Client: One arginine stands out on this BON domain-containing protein, held between two glutamates of an antibody Fv. Here are the sequences.

Target: MVDGDTGGVVTLRGNVDSMAQKDLTTEYARDVEGVTKVNNEMTVSAMNKKPAESTVVEKVGALLEAVDDASITALVKTTLRYHRSTSALKPTVETHEGIVSMQGNATTAAQKDLATKLVSDLHGVKKVVNNMTVE

Starting Fv: VH: EVQLQESGAELMKPGASVKISCKATGYVPGPNIIEWIKQRPGHSLEWIGEIDIDYDATYYNEKVKGKVTFTADASSNTAYMQLSSLTSEDSAVYYCARTTLLNAYWGQGTTLTVSS VL: DIELTQSPATLSVTPGDSVSLSCRASQSVLIYLHWYQQKSHESPRLLIKYASLLISGIPSRFSGSGSGTDFTLSINSVETEDFGVYFCQQSLELPFTFGGGTKLDIK

Folding the sequences together gives this model.
């Protein structure tokens, strides 16, 4: 799903489950030595284009109605469990005054970083400390 | 349409092993996790555990440790549950399920009968 | 493990009656409490997620309420197709657990 050409320009093609995964793939491609530009032409699944998963997570968050630490911990777990790229992680999650810490194992650095991004975007989260190990 | 098709009913002897399959078809957004649930006659539902087909990642209820093994075949999108050293306590209907944020899809159930 | 206690165990009603079924958790599950219906010889059918969110395709006579430890499933004007067993399930902590069920019988 990578199509490079002369001049360090990389074009990414293929299909991904979410905009977050698409964005993360761009960031990893930018970090490759010799890459000067990334054209990300990957498609997000048609069923996920109006981020239905993130919209539903926002709806669950609204049902909680609270931004206390217990509710933030629960929303973090829900978000990670119901995202195809993070569902296997099952981290230990603790929240203190909006600061979320996660521990456990991740299969790849990309998966760990995606978890951080998804959690950072949640309502009530002030900071994410991701202490998961990549195995 | 999402569908979960389980393998057929099984009649087994004590001490044997059995492998129940759950083939998932149709697209549903979210994780490719198959959960397994046991229901003995006259009892409630008991969550056994789950497998993420894409990552081959398993989680077991501590109560079934040593009894149950989950495997998967990603190419056929099929999950398997093996029960070993069968006893009459293993006689039950076994369901597979796939849960999303807003929905749950259940297989039709596999009836396992263990008798002498 | 989080225990869920459902009451009553059996509820006998006439079609047209309105009913409420209770589910109590041994510790807070926040809103992570879901309701299923199971008819004889069928798989469970999801009715409500997150205490109060009615699932698409489920009749509006079903509703759910509660948070924390006390939850209620309400059926407004029971129909003959509603008879069966109702289970609550929590998904806050692994292992997920189910209540013992409430059987809704025709009187």
């Amino acid at each position: 799903m990578v199509d490079g050409d002369t001049g360090g320009v990389v074009t990414l093609r293929g299909n991904v489950d979410s905009m977050a995964q698409k964005d993360l793939t761009t960031e990893y491609a930018r970090d490759v030595e010799g890459v000067t530009k990334v054209n990300n032409e990957m498609t997000v699944s048609a069923m996920n284009k109006k981020p239905a998963e993130s919209t539903v997570v926002e709806k669950v968050g609204a049902l909680l109605e609270a931004v206390d630490d217990a509710s933030i911990t629960a929303l973090v777990k829900t978000t990670l469990r119901y995202h195809r790229s993070t569902s296997a992680l099952k981290p230990t999650v603790e929240t203190h005054e909006g600061i979320v810490s996660m521990q456990g194992n991740a299969t790849t650095a990309a998966q760990k970083d995606l978890a951080t991004k998804l959690v950072s975007d949640l309502h009530g989260v002030k900071k994410v400390v991701n202490n998961m190990t990549v195995e | 349409e999402v569908q979960l098709q389980e393998s057929g009913a099984e009649l087994m002897k004590p001490g044997a092993s059995v492998k129940i399959s759950c083939k998932a078809t149709g697209y549903v957004p979210g994780p490719n996790i198959i959960e397994w649930i046991k229901q003995r006659p006259g009892h409630s539902l008991e969550w056994i555990g789950e497998i993420d087909i894409d990552y081959d990642a398993t989680y077991y209820n501590e109560k079934v440790k040593g009894k149950v093994t989950f495997t998967a075949d990603a190419s056929s999108n099929t999950a398997y549950m093996q029960l070993s050293s069968l006893t009459s306590e293993d006689s039950a209907v076994y369901y597979c399920a796939r849960t999303t944020l807003l929905n749950a899809y259940w297989g039709q159930g596999t009836t396992l009968t263990v008798s002498s | 493990d989080i225990e869920l206690t459902q009451s009553p165990a059996t509820l006998s009603v006439t079609p047209g009656d309105s009913v409420s079924l209770s589910c109590r958790a041994s510790q807070s599950v926040l809103i992570y409490l879901h309701w299923y219906q199971q008819k004889s010889h069928e798989s469970p059918r999801l009715l409500i997620k997150y205490a109060s969110l009615l699932i698409s395709g489920i009749p509006s006579r079903f509703s759910g309420s509660g948070s924390g430890t006390d939850f209620t499933l309400s059926i407004n004007s029971v129909e003959t197709e509603d008879f069966g067993v109702y289970f609550c399930q929590q998904s806050l902590e692994l292992p997920f657990t189910f209540g013992g069920g409430t059987k809704l019988d025709i009187k």

Consultant: That is target Arg81, salt-bridged to heavy Glu35 and Glu50. Nearby, a target loop carries Arg84 and Lys90, while the target's helices offer a hydrophobic surface including Val56, Val57, Val60, Leu63, Leu64 and Tyr82. Numbering is sequential along each chain, and antibody residues are marked heavy or light. Every structure and outcome here is a model's prediction, with nothing measured in a lab.

Client: What does light L30Q do in CDR-L1?

Consultant: It ranks level with the start, which remains the baseline. Light Leu30 rests against target Leu64, whereas glutamine meets target Ser71 and hydrogen-bonds to the Ala70 backbone. Hydrogen bonds from light Tyr32 and heavy Gly30 disappear, so gains and losses may cancel.

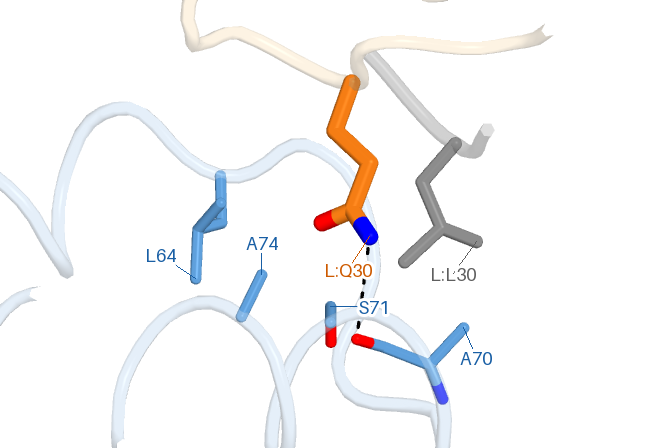
Light L30Q, with the old side chain gray, the new one orange, and target Leu64, Ala70, Ser71 and Ala74 blue. The close-ups each come from a single predicted structure, whose polar contacts are dashed; the text counts only contacts that most of the models share.

Client: And heavy G30D, in CDR-H1?

Consultant: This mutant ranks higher and becomes the baseline. The glycine's backbone hydrogen bond to target Glu53 gives way to an aspartate near that same acid, normally an unfavorable pairing. Heavy Arg98 does lose its close approach to target Arg84, perhaps easing repulsion, but the contacts don't clearly explain the gain.

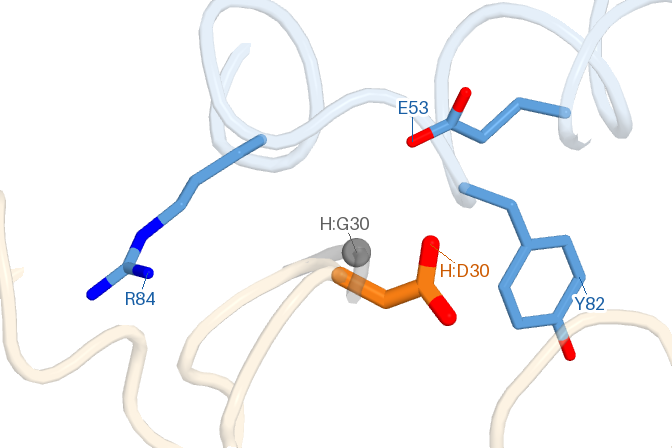
Heavy G30D with target Glu53, Tyr82 and Arg84.

Client: What about heavy D52N/T99V/L101I, spanning CDR-H2 and CDR-H3?

Consultant: The calculation favors it, and all three substitutions carry forward. Heavy Ile101 keeps the leucine's contacts with target Val56, Val57, Val60 and Tyr82 and adds Thr78. Heavy Asn52 preserves the hydrogen bond to target Ser87 but leaves Ala88, and heavy position 99 only grazes target Tyr82 either way. Isoleucine branches closer to the backbone and may fit this hydrophobic patch better, though the credit belongs to the set.

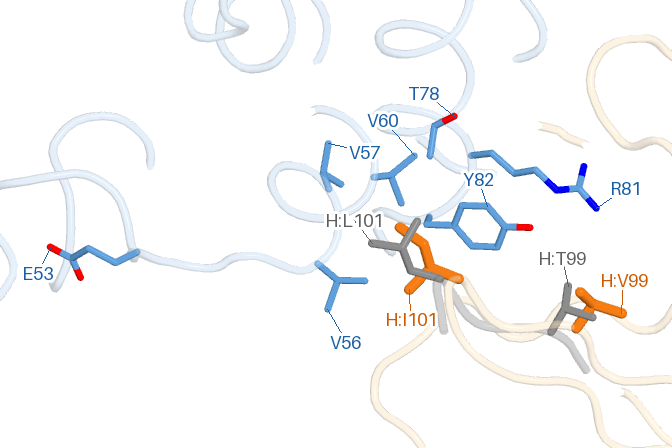
Heavy T99V/L101I with target Val56, Val57, Val60, Thr78 and Tyr82.

Client: Suppose heavy I101L is paired with light I31P.

Consultant: That is predicted to bind much more weakly, so the baseline stands. Heavy Leu101 loses target Val57 and Thr78. In CDR-L1, light Ile31 covers target Leu63 and Leu64, but proline reaches only Leu64, which neighboring light Leu30 releases. Proline's constrained backbone may reshape the loop, and thinner hydrophobic coverage by both chains plausibly explains the drop.

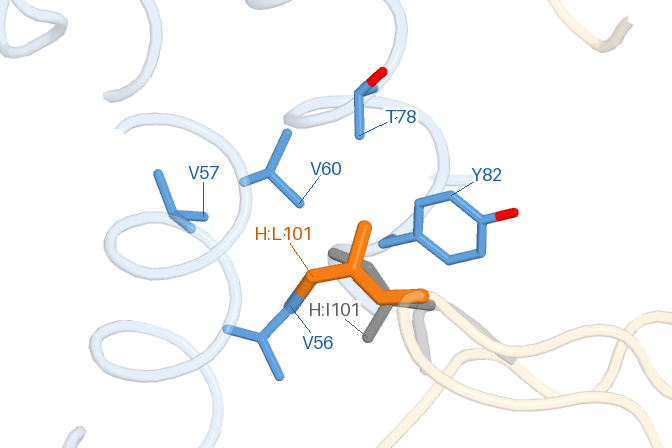
Heavy I101L with target Val56, Val57, Val60, Thr78 and Tyr82.

Client: How does heavy P31Q fare in CDR-H1?

Consultant: The ranking is essentially unchanged, and proline stays. It lies against target Tyr82, His83, Arg84 and Ser87, while glutamine retains only Tyr82. The contacts don't reveal why that loss is tolerated.

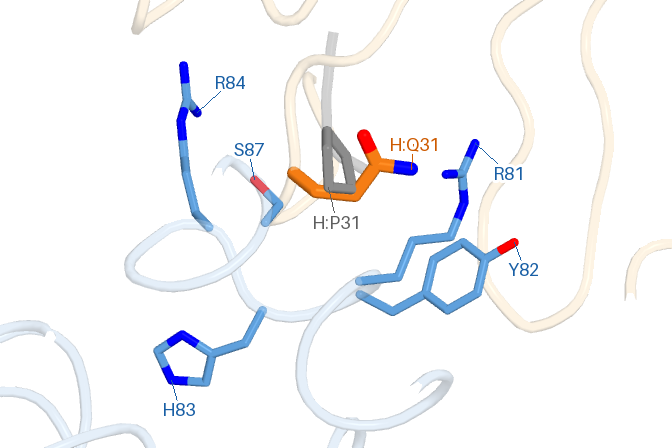
Heavy P31Q with target Tyr82, His83, Arg84 and Ser87.

Client: And light I31M?

Consultant: It ranks lower and is dropped. Both side chains touch target Leu63 and Leu64, so the partners alone give no explanation. Possibly a compact, branched isoleucine settles against the two leucines more readily than a flexible methionine, which gives up more freedom on binding.

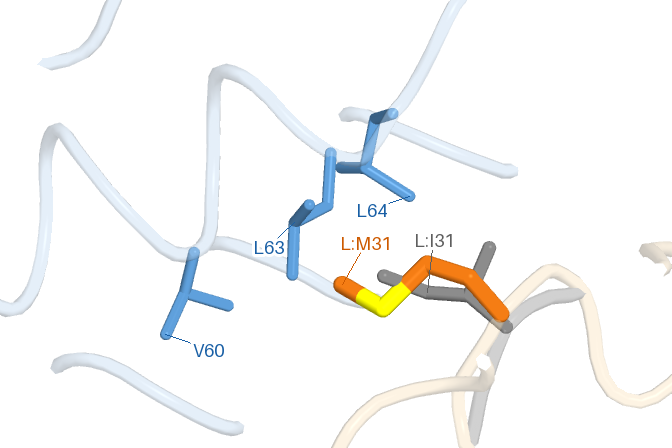
Light I31M with target Val60, Leu63 and Leu64.

Client: What happens with heavy Y55N, in CDR-H2?

Consultant: The calculation disfavors it, so tyrosine is kept. In the baseline, heavy Tyr55 hydrogen-bonds to the backbone of target Arg84 and leans on Ala88. Asparagine merely brushes Ala88, and light Leu94 also loses target Lys90. The smaller side chain seems too short to engage this target loop well.

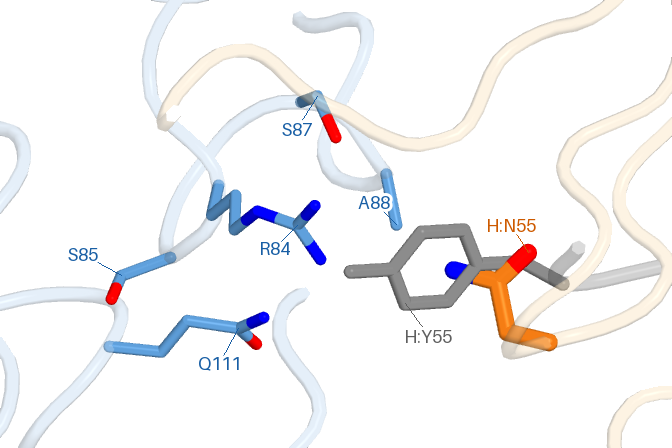
Heavy Y55N with target Arg84, Ser85, Ser87 and Ala88.

Client: How about heavy A57M, also in CDR-H2, with light L30F?

Consultant: Binding is predicted to be weaker, and neither is retained. Methionine turns the alanine's marginal contact with target Ala88 into real packing, and phenylalanine adds target Ser71 and Ala74 to the leucine's Leu64 and Ala70. However, heavy Ile101 loses target Thr78, light Tyr32 its bond to the target Ala74 backbone, and light Leu94 its contact with target Lys90. The added bulk may gain local contacts by unsettling better ones.

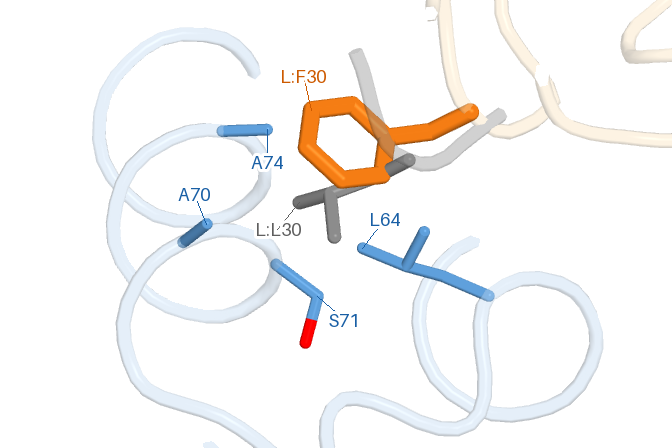
Light L30F with target Leu64, Ala70, Ser71 and Ala74.

Client: And heavy L102A, in CDR-H3, with light L30Y?

Consultant: This mutant ranks far lower, leaving the baseline in place. Heavy Ala102 still touches target Val56, as leucine does, while light Tyr30 keeps target Ala70 but trades Leu64 for Ala74. Some contacts form elsewhere, including light Ile31 with target Val60, yet heavy Ile101 loses target Val60 and Thr78, and heavy Pro31 loses target His83. Shrinking one side chain while enlarging another may shift how the antibody sits on the helices.

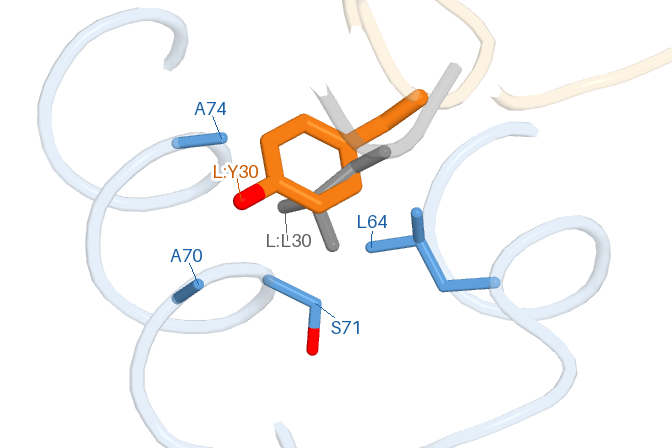
Light L30Y with target Leu64, Ala70, Ser71 and Ala74.

Client: What comes of heavy Y59T/I101F with light Y32N?

Consultant: It is strongly disfavored by the calculation and set aside. Heavy Phe101 keeps target Val60 and Tyr82 but exchanges Val56, Val57 and Thr78 for Lys59 and Leu63, and heavy Leu102 loses target Val56. In CDR-H2, heavy Thr59 scarcely reaches target Lys90, against which the tyrosine lies. In CDR-L1, light Asn32 keeps the hydrogen bond to target Thr78 but lacks the tyrosine's packing and its bond to the Ala74 backbone. Three sites change together, so any could be responsible.

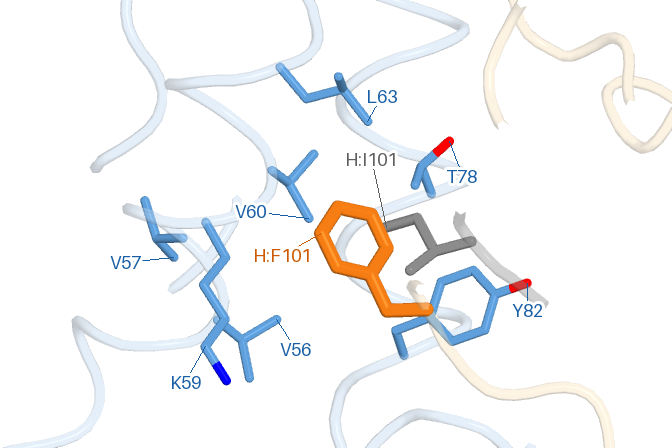
Heavy I101F with target Val56, Val57, Lys59, Val60, Leu63, Thr78 and Tyr82.

Client: What about light L92Y, in CDR-L3?

Consultant: It ranks about the same, and the baseline keeps leucine. The leucine's contact with target Ala74 becomes a faint one with tyrosine, suggesting that it contributes little.

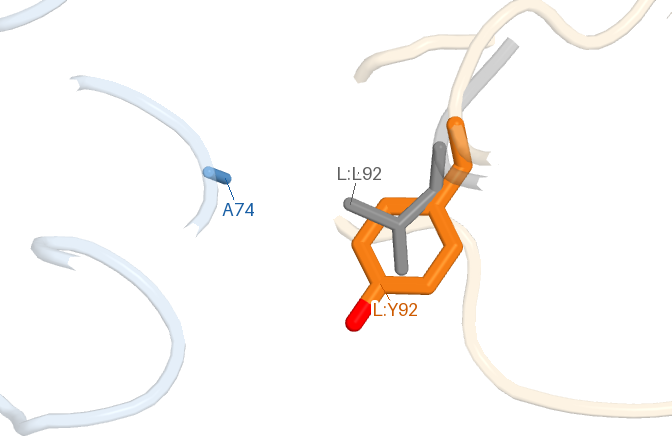
Light L92Y with target Ala74.

Client: And exchanging neighbors, with heavy I101L/L102I?

Consultant: The exchange is predicted to bind more weakly and isn't adopted. Heavy position 102 touches target Val56 either way, while heavy Leu101 loses target Thr78 and keeps its other partners. The composition is identical, so the placement of the branches seems to matter, though neither substitution is isolated.

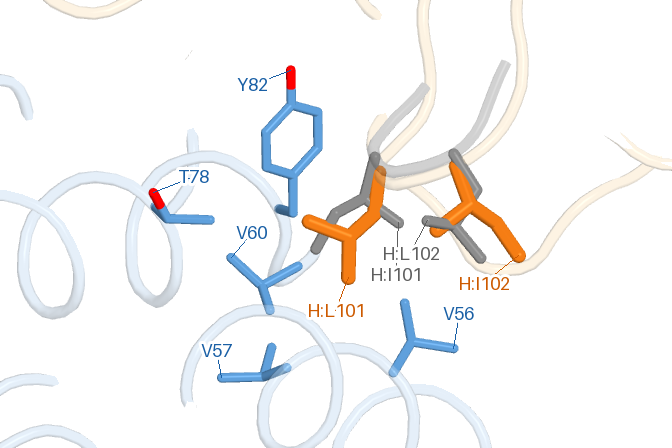
Heavy I101L/L102I with target Val56, Val57, Val60, Thr78 and Tyr82.

Client: How does heavy N32T, in CDR-H1, do with light L94E, in CDR-L3?

Consultant: It ranks higher, and both join the baseline. Light Leu94 simply rests against target Lys90, whereas glutamate forms a salt bridge with it. Heavy Asn32 has no stable target contact, and threonine only skims target Arg84. Meanwhile heavy Ile33 gains target Arg81 and light Leu30 loses target Leu64. Charge pairing is an appealing explanation, but an adjustment of CDR-H1 could also contribute.

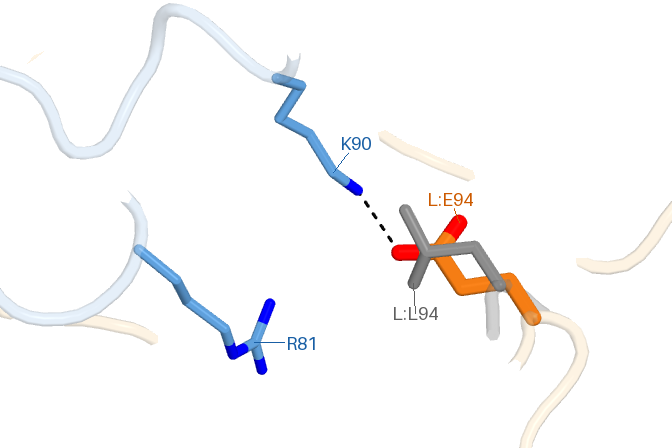
Light L94E with target Arg81 and Lys90.

Client: What of heavy Y55Q/I101L with light Y50V, in CDR-L2?

Consultant: Predicted binding is much weaker, so none carries forward. Heavy Gln55 hydrogen-bonds to the target backbone at Ser85 and Ala88 but gives up the tyrosine's bond and packing at Arg84. Light Val50 keeps target Leu63 and loses Val60. Here heavy Leu101 retains all the isoleucine's partners, including target Thr78, so that contact can't explain every leucine result. Removing two aromatic rings may be costly, and a new salt bridge from light Glu94 to target Arg81 doesn't rescue the mutant.

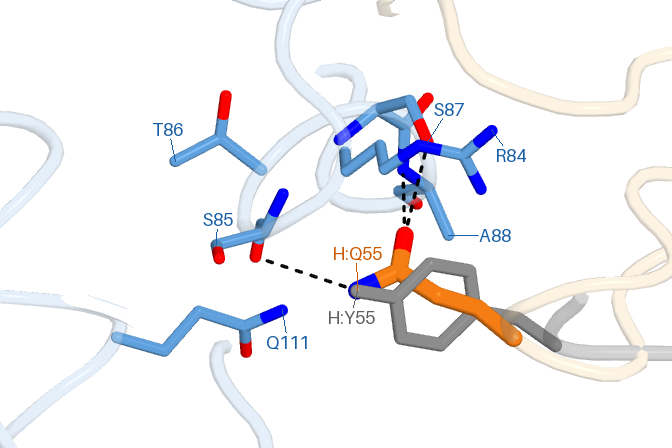
Heavy Y55Q with target Arg84, Ser85, Ser87 and Ala88.

Client: And heavy T32S with light L92F/F96E, both in CDR-L3?

Consultant: The calculation has no clear preference, so the baseline holds. Heavy Ser32 skims target Arg84 as threonine does, and light Phe92 loses an already faint contact with target Ala74. Light Phe96 lies against target Arg81, but glutamate hardly reaches it and forms no salt bridge. Simply placing an acid near a basic residue appears insufficient.

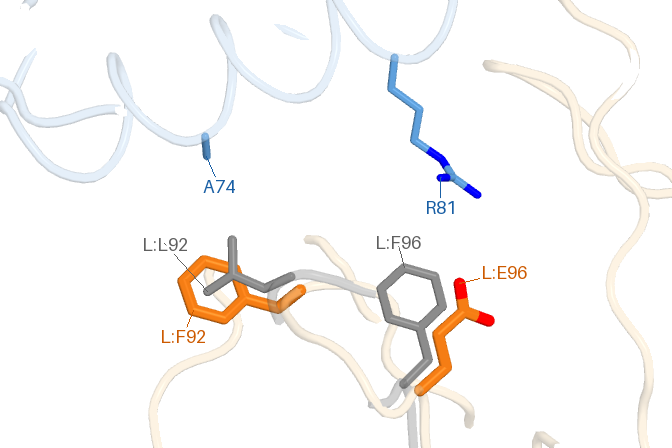
Light L92F/F96E with target Ala74 and Arg81.

Client: Which design comes out best overall?

Consultant: The one carrying heavy G30D/N32T/D52N/T99V/L101I and light L94E. It ranks far higher than the start, and its interface is predicted with confidence.

Final Fv: VH: EVQLQESGAELMKPGASVKISCKATGYVPDPTIIEWIKQRPGHSLEWIGEINIDYDATYYNEKVKGKVTFTADASSNTAYMQLSSLTSEDSAVYYCARVTILNAYWGQGTTLTVSS VL: DIELTQSPATLSVTPGDSVSLSCRASQSVLIYLHWYQQKSHESPRLLIKYASLLISGIPSRFSGSGSGTDFTLSINSVETEDFGVYFCQQSLEEPFTFGGGTKLDIK

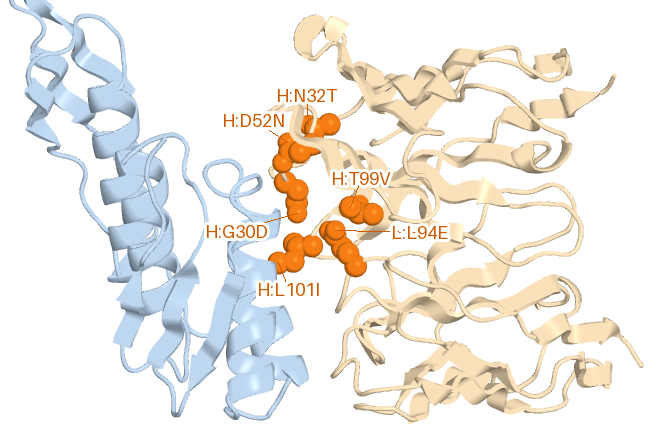
The final complex, with the target pale blue, the antibody pale orange, and side chains that differ from the start as orange spheres.

Client: So what does this target want from a binder?

Consultant: On the helices, the predictions favor closely fitted hydrophobic side chains. Heavy Ile101 spans target Val56, Val57, Val60, Thr78 and Tyr82, with heavy Leu102 beside it. Light Ile31 covers target Leu63 and Leu64, light Tyr50 meets target Val60 and Leu63, and light Tyr32 combines packing with hydrogen bonds at target Ala74 and Thr78.

Around the basic residues, they favor acids placed to form salt bridges: heavy Glu35 and Glu50 for target Arg81, heavy Glu50 and light Glu94 for target Lys90, and heavy Asp54 for target Arg84. Those heavy-chain acids are never varied, so their role is inferred from the modelled contacts. The target loop also takes hydrogen bonds from heavy Tyr55, heavy Asn52 and the CDR-H1 backbone, where heavy Asp30 is preferred to glycine.

The calculation disfavors methionine at light 31 and asparagine at heavy 55 on their own. Combined substitutions suggest also avoiding leucine or phenylalanine at heavy 101, aromatic bulk at light 30, proline at light 31, and smaller replacements for the interface tyrosines. Heavy 31 and light 92 and 96 tolerate the substitutions tried, without predicted gain.